The target is an FMN-binding domain-containing protein from the FCB group, possibly a single domain of it.

Target sequence: MTLALAVLLLTAQNPAAPPAKLVASIARLFGPGTRVDTLRVDTASVLRVSRADSLLGFAAVGNVLGKDQPITFLVAIDPADRLKDVDILVYREPYGGEVAYEPWRRQFRGKSAGDSLRVGKEIRSISGATISVHAVTRGVRRMLSDLTAWHQSGAIR

Starting minibinder sequence: DDYYYNYLKANGVKPRNEREAKLLKEIVKLVEKYEKKGMSLEEVLKEIEKRAKKLGVDERTTEDYKEAVQFLLEQQ

Predicted complex (target, then binder):
């Protein structure tokens, strides 16, 4: 199906995720000419991205509580279950938004579920954003684990 | 109703299954003992490991719960 339709199906299950931001993020990460399908696994929705019948990866939307407000984020993995990117779709607090900046987010690229992915080990904190850094890192780690397990078991393919 | 249950659930450790939901309920009891000074942080974290193992929750998931609890309690 088209990217726009697949996003609409996913955002029906994740109303905190703005469709336009999700479309832009997927298009940026996977490029043009893709087929995108919305998969259901357990209670989650996962975007499957392919081109010409070749799998390019998967993406999913998560939410974690920062200090007082939810942070809505995207995790995208390649066919080898490595992180392509983490994207912050919505940030709702006056402080800590630096987690959306590319220099901090690039620390996740290429990581897999076998990596520790913990603040103070592989992931540097940001002064003044510690709560958001820990929340996003934990959310990414858990979602990467889920996507990896689903892909390896064949629940998504 | 339950502040700690809902806080942890929203802070990146939403239960995926019944085993994790049971673990989270046990964790809330441990947090309450910590607040009443009936347990140290180290004792809470060790007890989470014991209860998680008994419930059949895997080690990586257990560490996610421990990290979230430690972060919560150190903020107080």
């Amino acid at each position: 199906m088209t990217l726009a339709l697949a996003v609409l199906l996913l955002t029906a299950q994740n109303p905190a995720a703005p469709p336009a931001k999700l479309v832009a993020s997927i298009a940026r990460l996977f490029g043009p000419g893709t087929r995108v399908d919305t998969l259901r696994v357990d209670t989650a929705s996962v975007l499957r991205v392919s081109r010409a019948d070749s799998l390019l990866g998967f993406a999913a939307v998560g939410n974690v509580l920062g200090k007082d407000q939810p942070i809505t984020f995207l995790v995208a993995i390649d066919p080898a279950d490595r992180l392509k990117d983490v994207d912050i779709l919505v940030y709702r607090e006056p402080y800590g938004g630096e987690v959306a900046y590319e220099p901090w987010r690039r620390q996740f690229r290429g990581k897999s579920a076998g990596d520790s992915l913990r603040v103070g080990k592989e992931i540097r904190s940001i002064s003044g954003a510690t709560i958001s850094v820990h929340a996003v890192t934990r959310g990414v780690r858990r979602m990467l684990s889920d996507l990896t397990a689903w892909h390896q078991s064949g629940a998504i393919r | 109703d339950d502040y700690y249950y809902n806080y942890l659930k929203a802070n990146g450790v939403k239960p995926r299954n019944e085993r994790e939901a049971k673990l989270l309920k046990e964790i809330v009891k441990l947090v309450e003992k910590y607040e009443k000074k009936g347990m140290s942080l180290e004792e809470v974290l060790k007890e989470i490991e014991k209860r998680a193992k008994k419930l059949g929750v895997d080690e990586r998931t257990t560490e996610d719960y421990k990290e979230a609890v430690q972060f919560l309690l150190e903020q107080q």

All structures and binding effects here are computed predictions that only experiments could confirm.

## Mutant 1: R60W

The R60W variant shows much poorer predicted binding than the starting design, which remains the baseline. R60, on binder helix 4, hydrogen-bonds to the backbone of target loop residues A113 and D115. Tryptophan is rigid and has less hydrogen-bonding capacity, so it may not reach this backbone here. The mutant has no reliable modelled placement on the target.

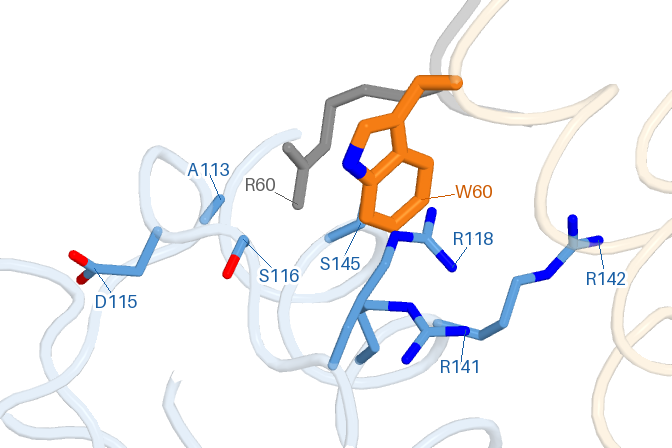
R60W near target A113, D115 and R141, with the old side chain gray, the new one orange and target residues blue. Each close-up shows one of several predicted models, with close polar atoms joined by dashes; the discussion ignores those that don't recur across predictions.

## Mutant 2: N11Y, K14E, R60M

The combination of N11Y, K14E and R60M greatly loosens the binder's predicted hold and is discarded. In the baseline, N11 on binder helix 1 hydrogen-bonds to target R138 and the L65 backbone, while the backbone of binder loop residue K14 bonds to target R142. Methionine cannot reproduce the side-chain hydrogen bonds of R60. The mutant's position is uncertain, and no single mutation can be blamed.

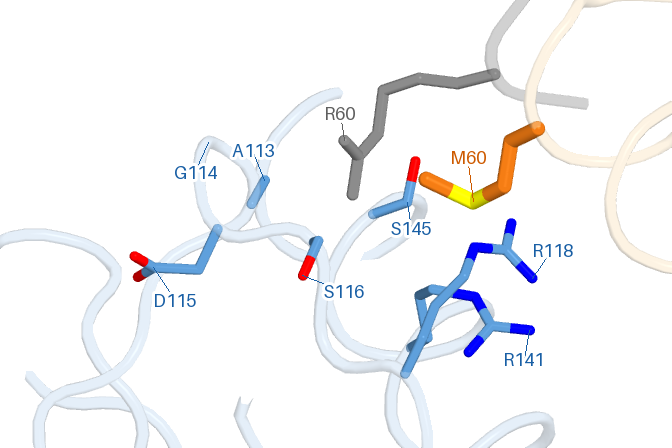
R60M beside target A113, D115 and R141.

## Mutant 3: E20T

The computed outcome for E20T, relative to the baseline, is a large loss. E20, on binder helix 2, forms a salt bridge with target R142. Threonine is shorter and neutral, and the missing charge pair may explain why no dependable complex emerges. E20 is retained.

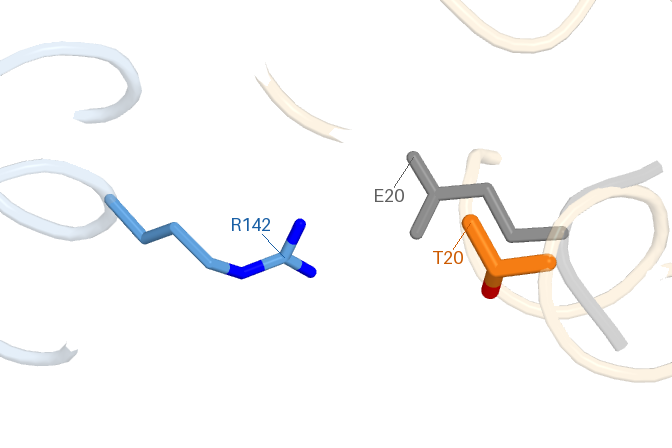
E20T and target R142, with the mutant overlaid on the earlier design's pose.

## Mutant 4: E67L

Modelled with the target, E67L appears to be a much weaker binder and is dropped. E67, on binder helix 4, forms salt bridges with target R118, R138 and R141. Leucine offers these arginines no countercharge, a likely reason the mutant lacks a well-defined binding position.

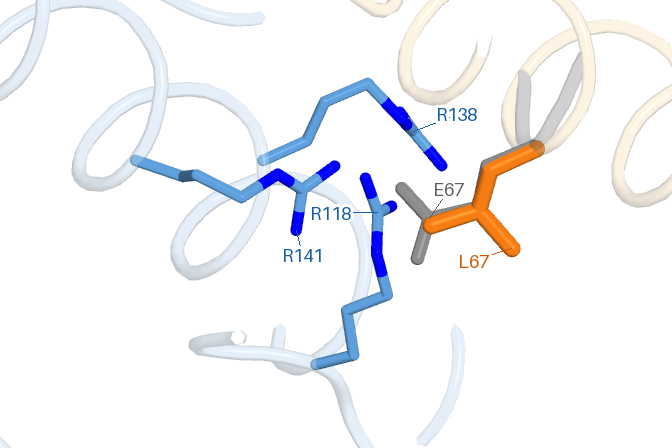
E67L with target R118, R138 and R141, overlaid on the earlier design's pose.

## Mutant 5: Q75H

Set against the baseline, Q75H is predicted to be a much stronger binder and becomes the new baseline. Near the end of binder helix 4, glutamine only grazes target I131, and histidine only grazes target T130. Elsewhere, binder E67 gains a hydrogen bond to target H134 and loses its salt bridge to R118, and binder G12 loses a backbone hydrogen bond to target R142. These contacts do not explain so large a gain.

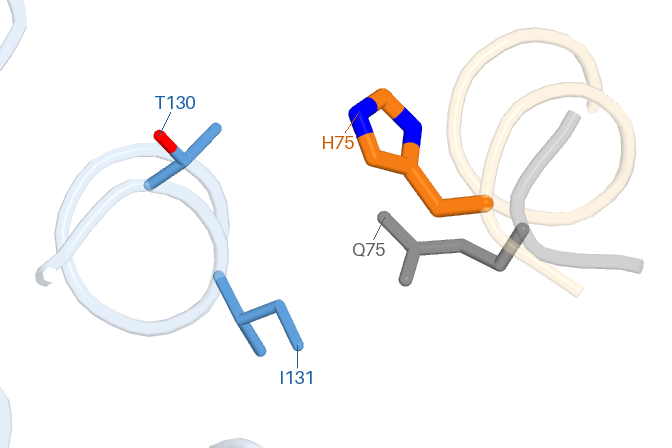
Q75H beside target T130 and I131.

## Mutant 6: A10E, D64L, H75R

The A10E, D64L and H75R variant shows far poorer predicted binding and is rejected. Binder A10 rests against target strand residue L65 and shares a backbone hydrogen bond with it. D64, on binder helix 4, forms salt bridges with target R141 and R142, and binder H75 lies at the edge of the interface. Placing a charge beside leucine or removing one beside arginines could be costly, but the complex is poorly defined and the effects cannot be separated.

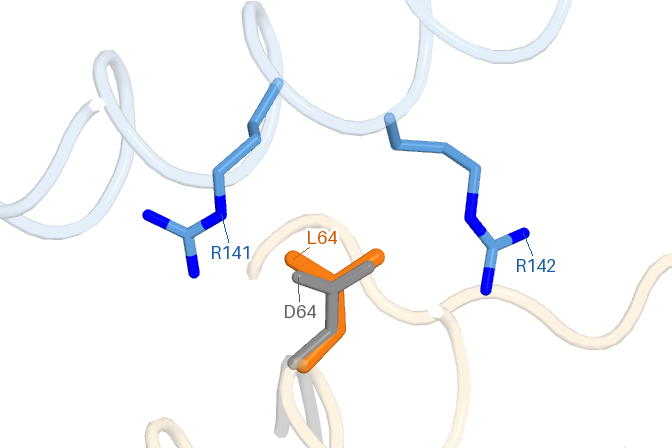
D64L beside target R141 and R142.

## Mutant 7: D64P, E67K, F71W

Together, D64P, E67K and F71W make the predicted hold much looser, so the baseline stands. All lie on binder helix 4. Proline removes the D64 salt bridges and may distort the helix, lysine puts a positive charge near target R138, and tryptophan adds bulk where F71 lies against target T130, I131 and H134. Any of these could account for the lack of a credible complex.

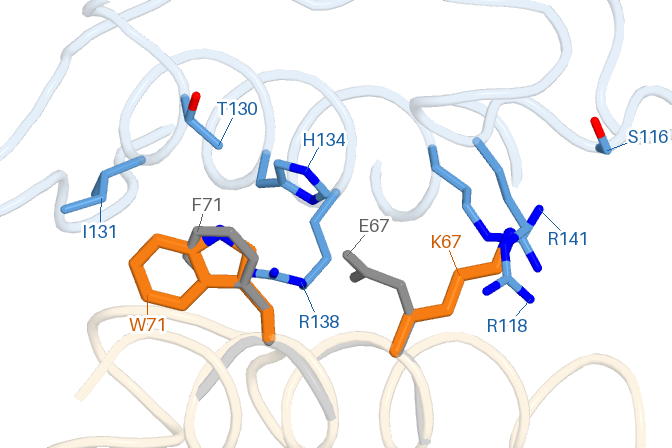
F71W and E67K near target I131, H134 and R138, overlaid on the earlier design's pose.

## Mutant 8: R60W

The predicted outcome for R60W, now on the baseline carrying H75, is again a large loss. Binder R60 here hydrogen-bonds to target S145 as well as the A113 and D115 backbone. The mutant cannot be placed reliably, suggesting that tryptophan alone does not compensate for these bonds. It is not kept.

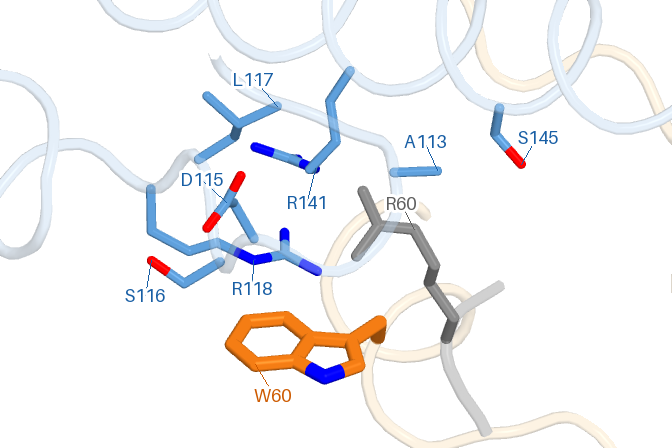
R60W near target A113, D115, R141 and S145.

## Mutant 9: N11M, R60W, E67D

In the modelled complex, the N11M, R60W and E67D variant appears to be a stronger binder, and all three mutations enter the baseline. Binder M11 trades the side-chain hydrogen bonds of asparagine for packing against target L65 and R138, keeping its backbone bond to R138. Binder W60 replaces the arginine's bonds with packing against target A113, S116, L117 and R141, and its backbone bonds to R141.

Binder D67 preserves the hydrogen bond to target H134 and the salt bridge to R138, and now nestles against both, although binder D64 loses its salt bridge to target R142. Because R60W alone is unfavorable, its fit seems to depend on one or both accompanying mutations. None can be credited individually.

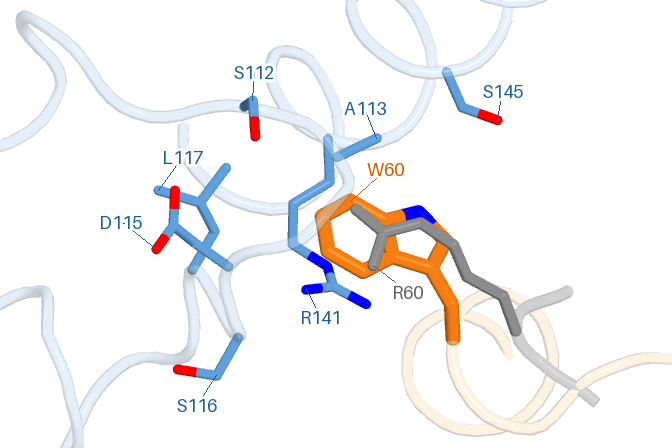
R60W alongside target A113, S116, L117 and R141.

## Mutant 10: K14M

Compared with the baseline, K14M is a much weaker binder in the prediction, and lysine stays. Binder K14 bonds to target R142 through its backbone, which methionine could also do. That contact therefore does not explain why the mutant has no settled position on the target.

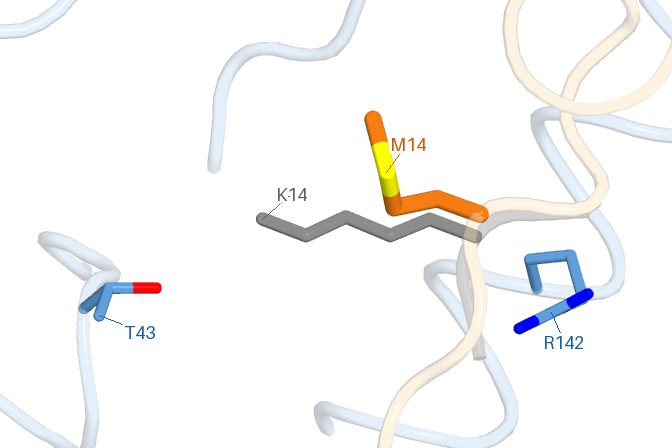
K14M near target T43 and R142.

## Mutant 11: D67N

The D67N variant shows sharply poorer computed binding and is set aside. Asparagine is about the size of aspartate and could still hydrogen-bond to target H134, but it cannot form the salt bridge with target R138. No trustworthy complex is obtained, and this near match in shape suggests that the negative charge matters.

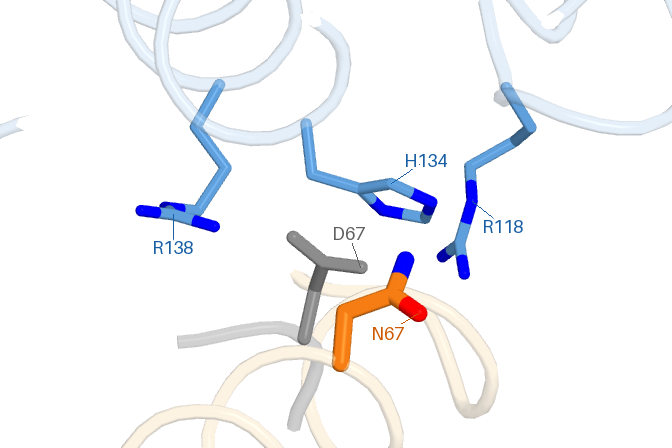
D67N with target R118, H134 and R138, overlaid on the earlier design's pose.

## Mutant 12: V13A

V13A leaves the predicted hold far looser, with no clear binding position, and is not adopted. V13, in the binder loop after helix 1, makes only slight contact with target R142, too little to explain the loss. Valine may instead help shape the loop.

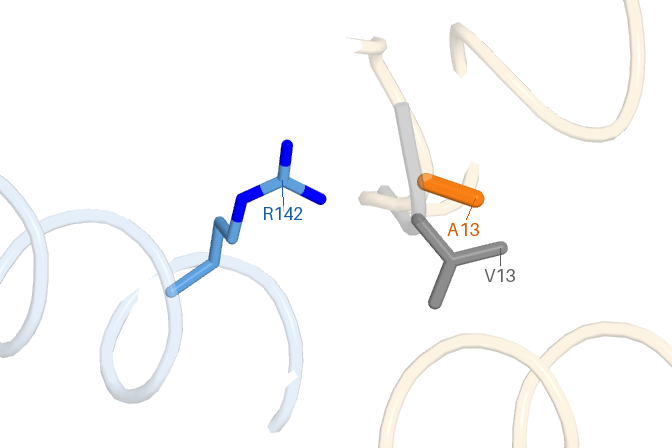
V13A beside target R142.

## Mutant 13: W60F

The computed result for W60F is a large loss against the baseline, so W60 remains. The binder's tryptophan lies against target R141 and the loop at A113, S116 and L117. Phenylalanine is smaller and lacks the ring NH, so it may fit this site less well, though the mutant's placement is too uncertain to tell.

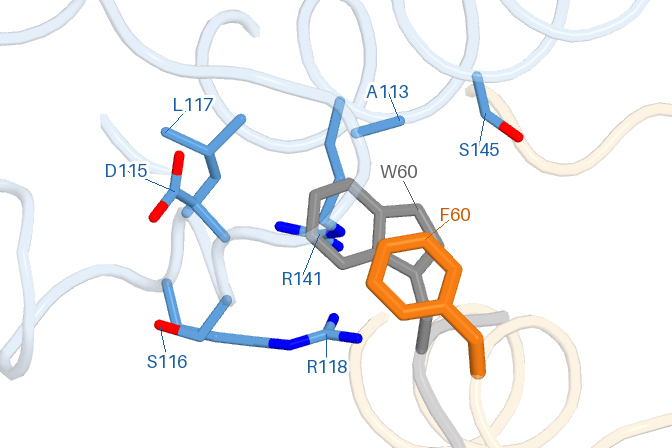
W60F near target A113, S116, L117 and R141.

## Mutant 14: F71M

Modelled on the target, F71M appears to bind more strongly and becomes the baseline. Binder F71 contacts target T130, I131 and H134, whereas M71 contacts only H134. Binder W60 exchanges packing against target S116 and L117 for hydrogen bonds to the A113 and D115 backbone, and binder G12 regains its backbone bond to target R142. The flexible methionine may let the binder settle into a position that favors these bonds.

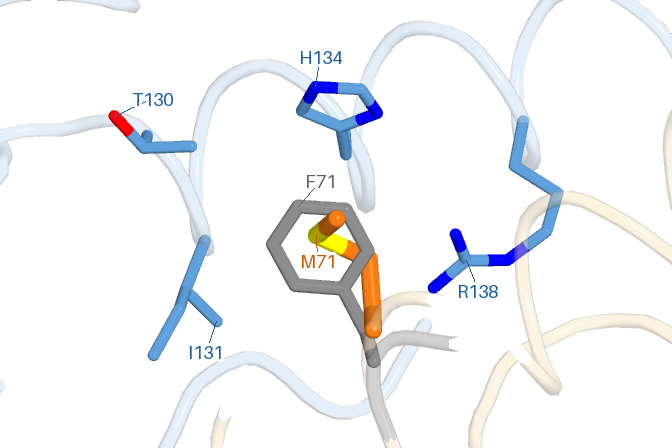
F71M near target T130, I131, H134 and R138.

## Mutant 15: D67E

Against the baseline, D67E is predicted to be a much weaker binder, so aspartate is kept. Glutamate retains the hydrogen bond to target H134 and the salt bridge to R138 but does not pack against H134. Binder M11 loses its packing against target R138, and binder R16 loses its hydrogen bond to target S145, while binder D64 gains a salt bridge to target R118. Glutamate serves in earlier baselines, so its extra length may be a drawback specifically in this rearranged interface.

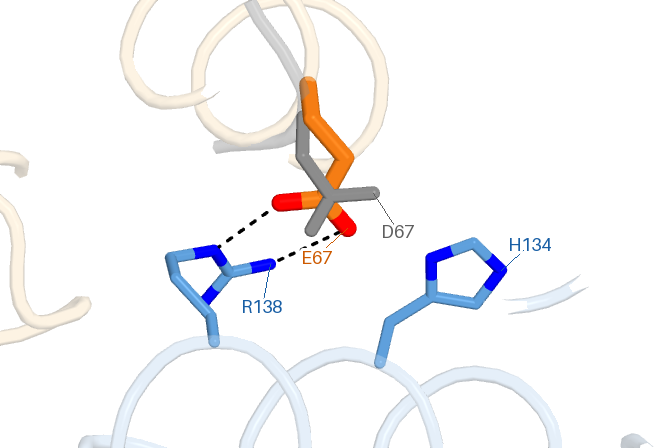
D67E beside target H134 and R138.

## Mutant 16: R16N

The R16N variant shows much poorer predicted binding and is rejected. Binder loop residue R16 forms a salt bridge with target D146, hydrogen-bonds to S145 and lies against R142 despite their like charges. Short, neutral asparagine probably cannot replace these interactions, and the mutant has no reliable placement.

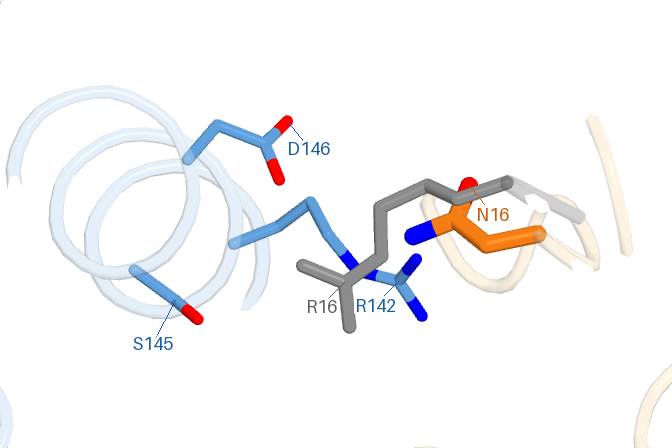
R16N near target R142, S145 and D146.

## Final design and target preferences

The best design is mutant 14, carrying N11M, R60W, E67D, F71M and Q75H. It has a confidently modelled interface and far better predicted binding than the starting design.

Final sequence: DDYYYNYLKAMGVKPRNEREAKLLKEIVKLVEKYEKKGMSLEEVLKEIEKRAKKLGVDEWTTEDYKDAVQMLLEHQ

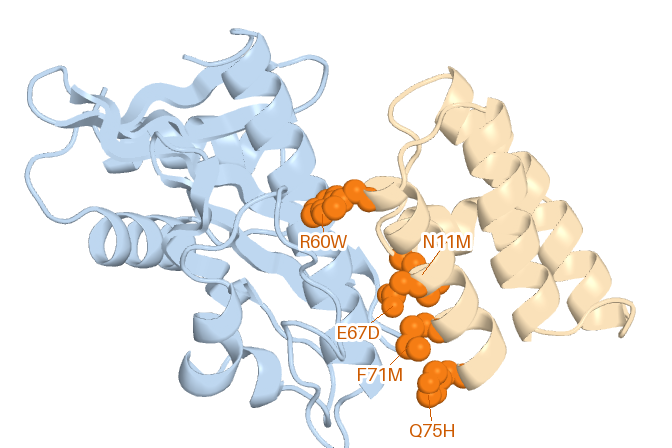
The final complex, with the target pale blue, the binder pale orange and side chains that differ from the start shown as orange spheres.

The predictions favor acidic binder residues facing the target's arginines: E20 against R142, E63 against R118, D64 against R141 and D67 against R138. At position 67 they favor a negative charge, and in the final interface the shorter aspartate. Binder R16 supplies a long, positive side chain for target S145 and D146.

Around these charges, binder Y7 and A10 cover target L65, M11 and A68 rest against target R138, and the backbone of A10, M11, G12 and K14 provides hydrogen bonds. Binder position 60 appears to need a large hydrogen-bond donor for the target's A113 and D115 backbone, with tryptophan favored only after M11 and D67 arrive with it. Flexible methionine is preferred to phenylalanine at binder position 71, beside target H134, and histidine to glutamine at 75, beside target I131.

The predictions argue against neutralizing binder positions 16, 20 or 67 and against phenylalanine at 60. They also disfavor V13A and K14M, even though these binder loop side chains make little direct contact with the target.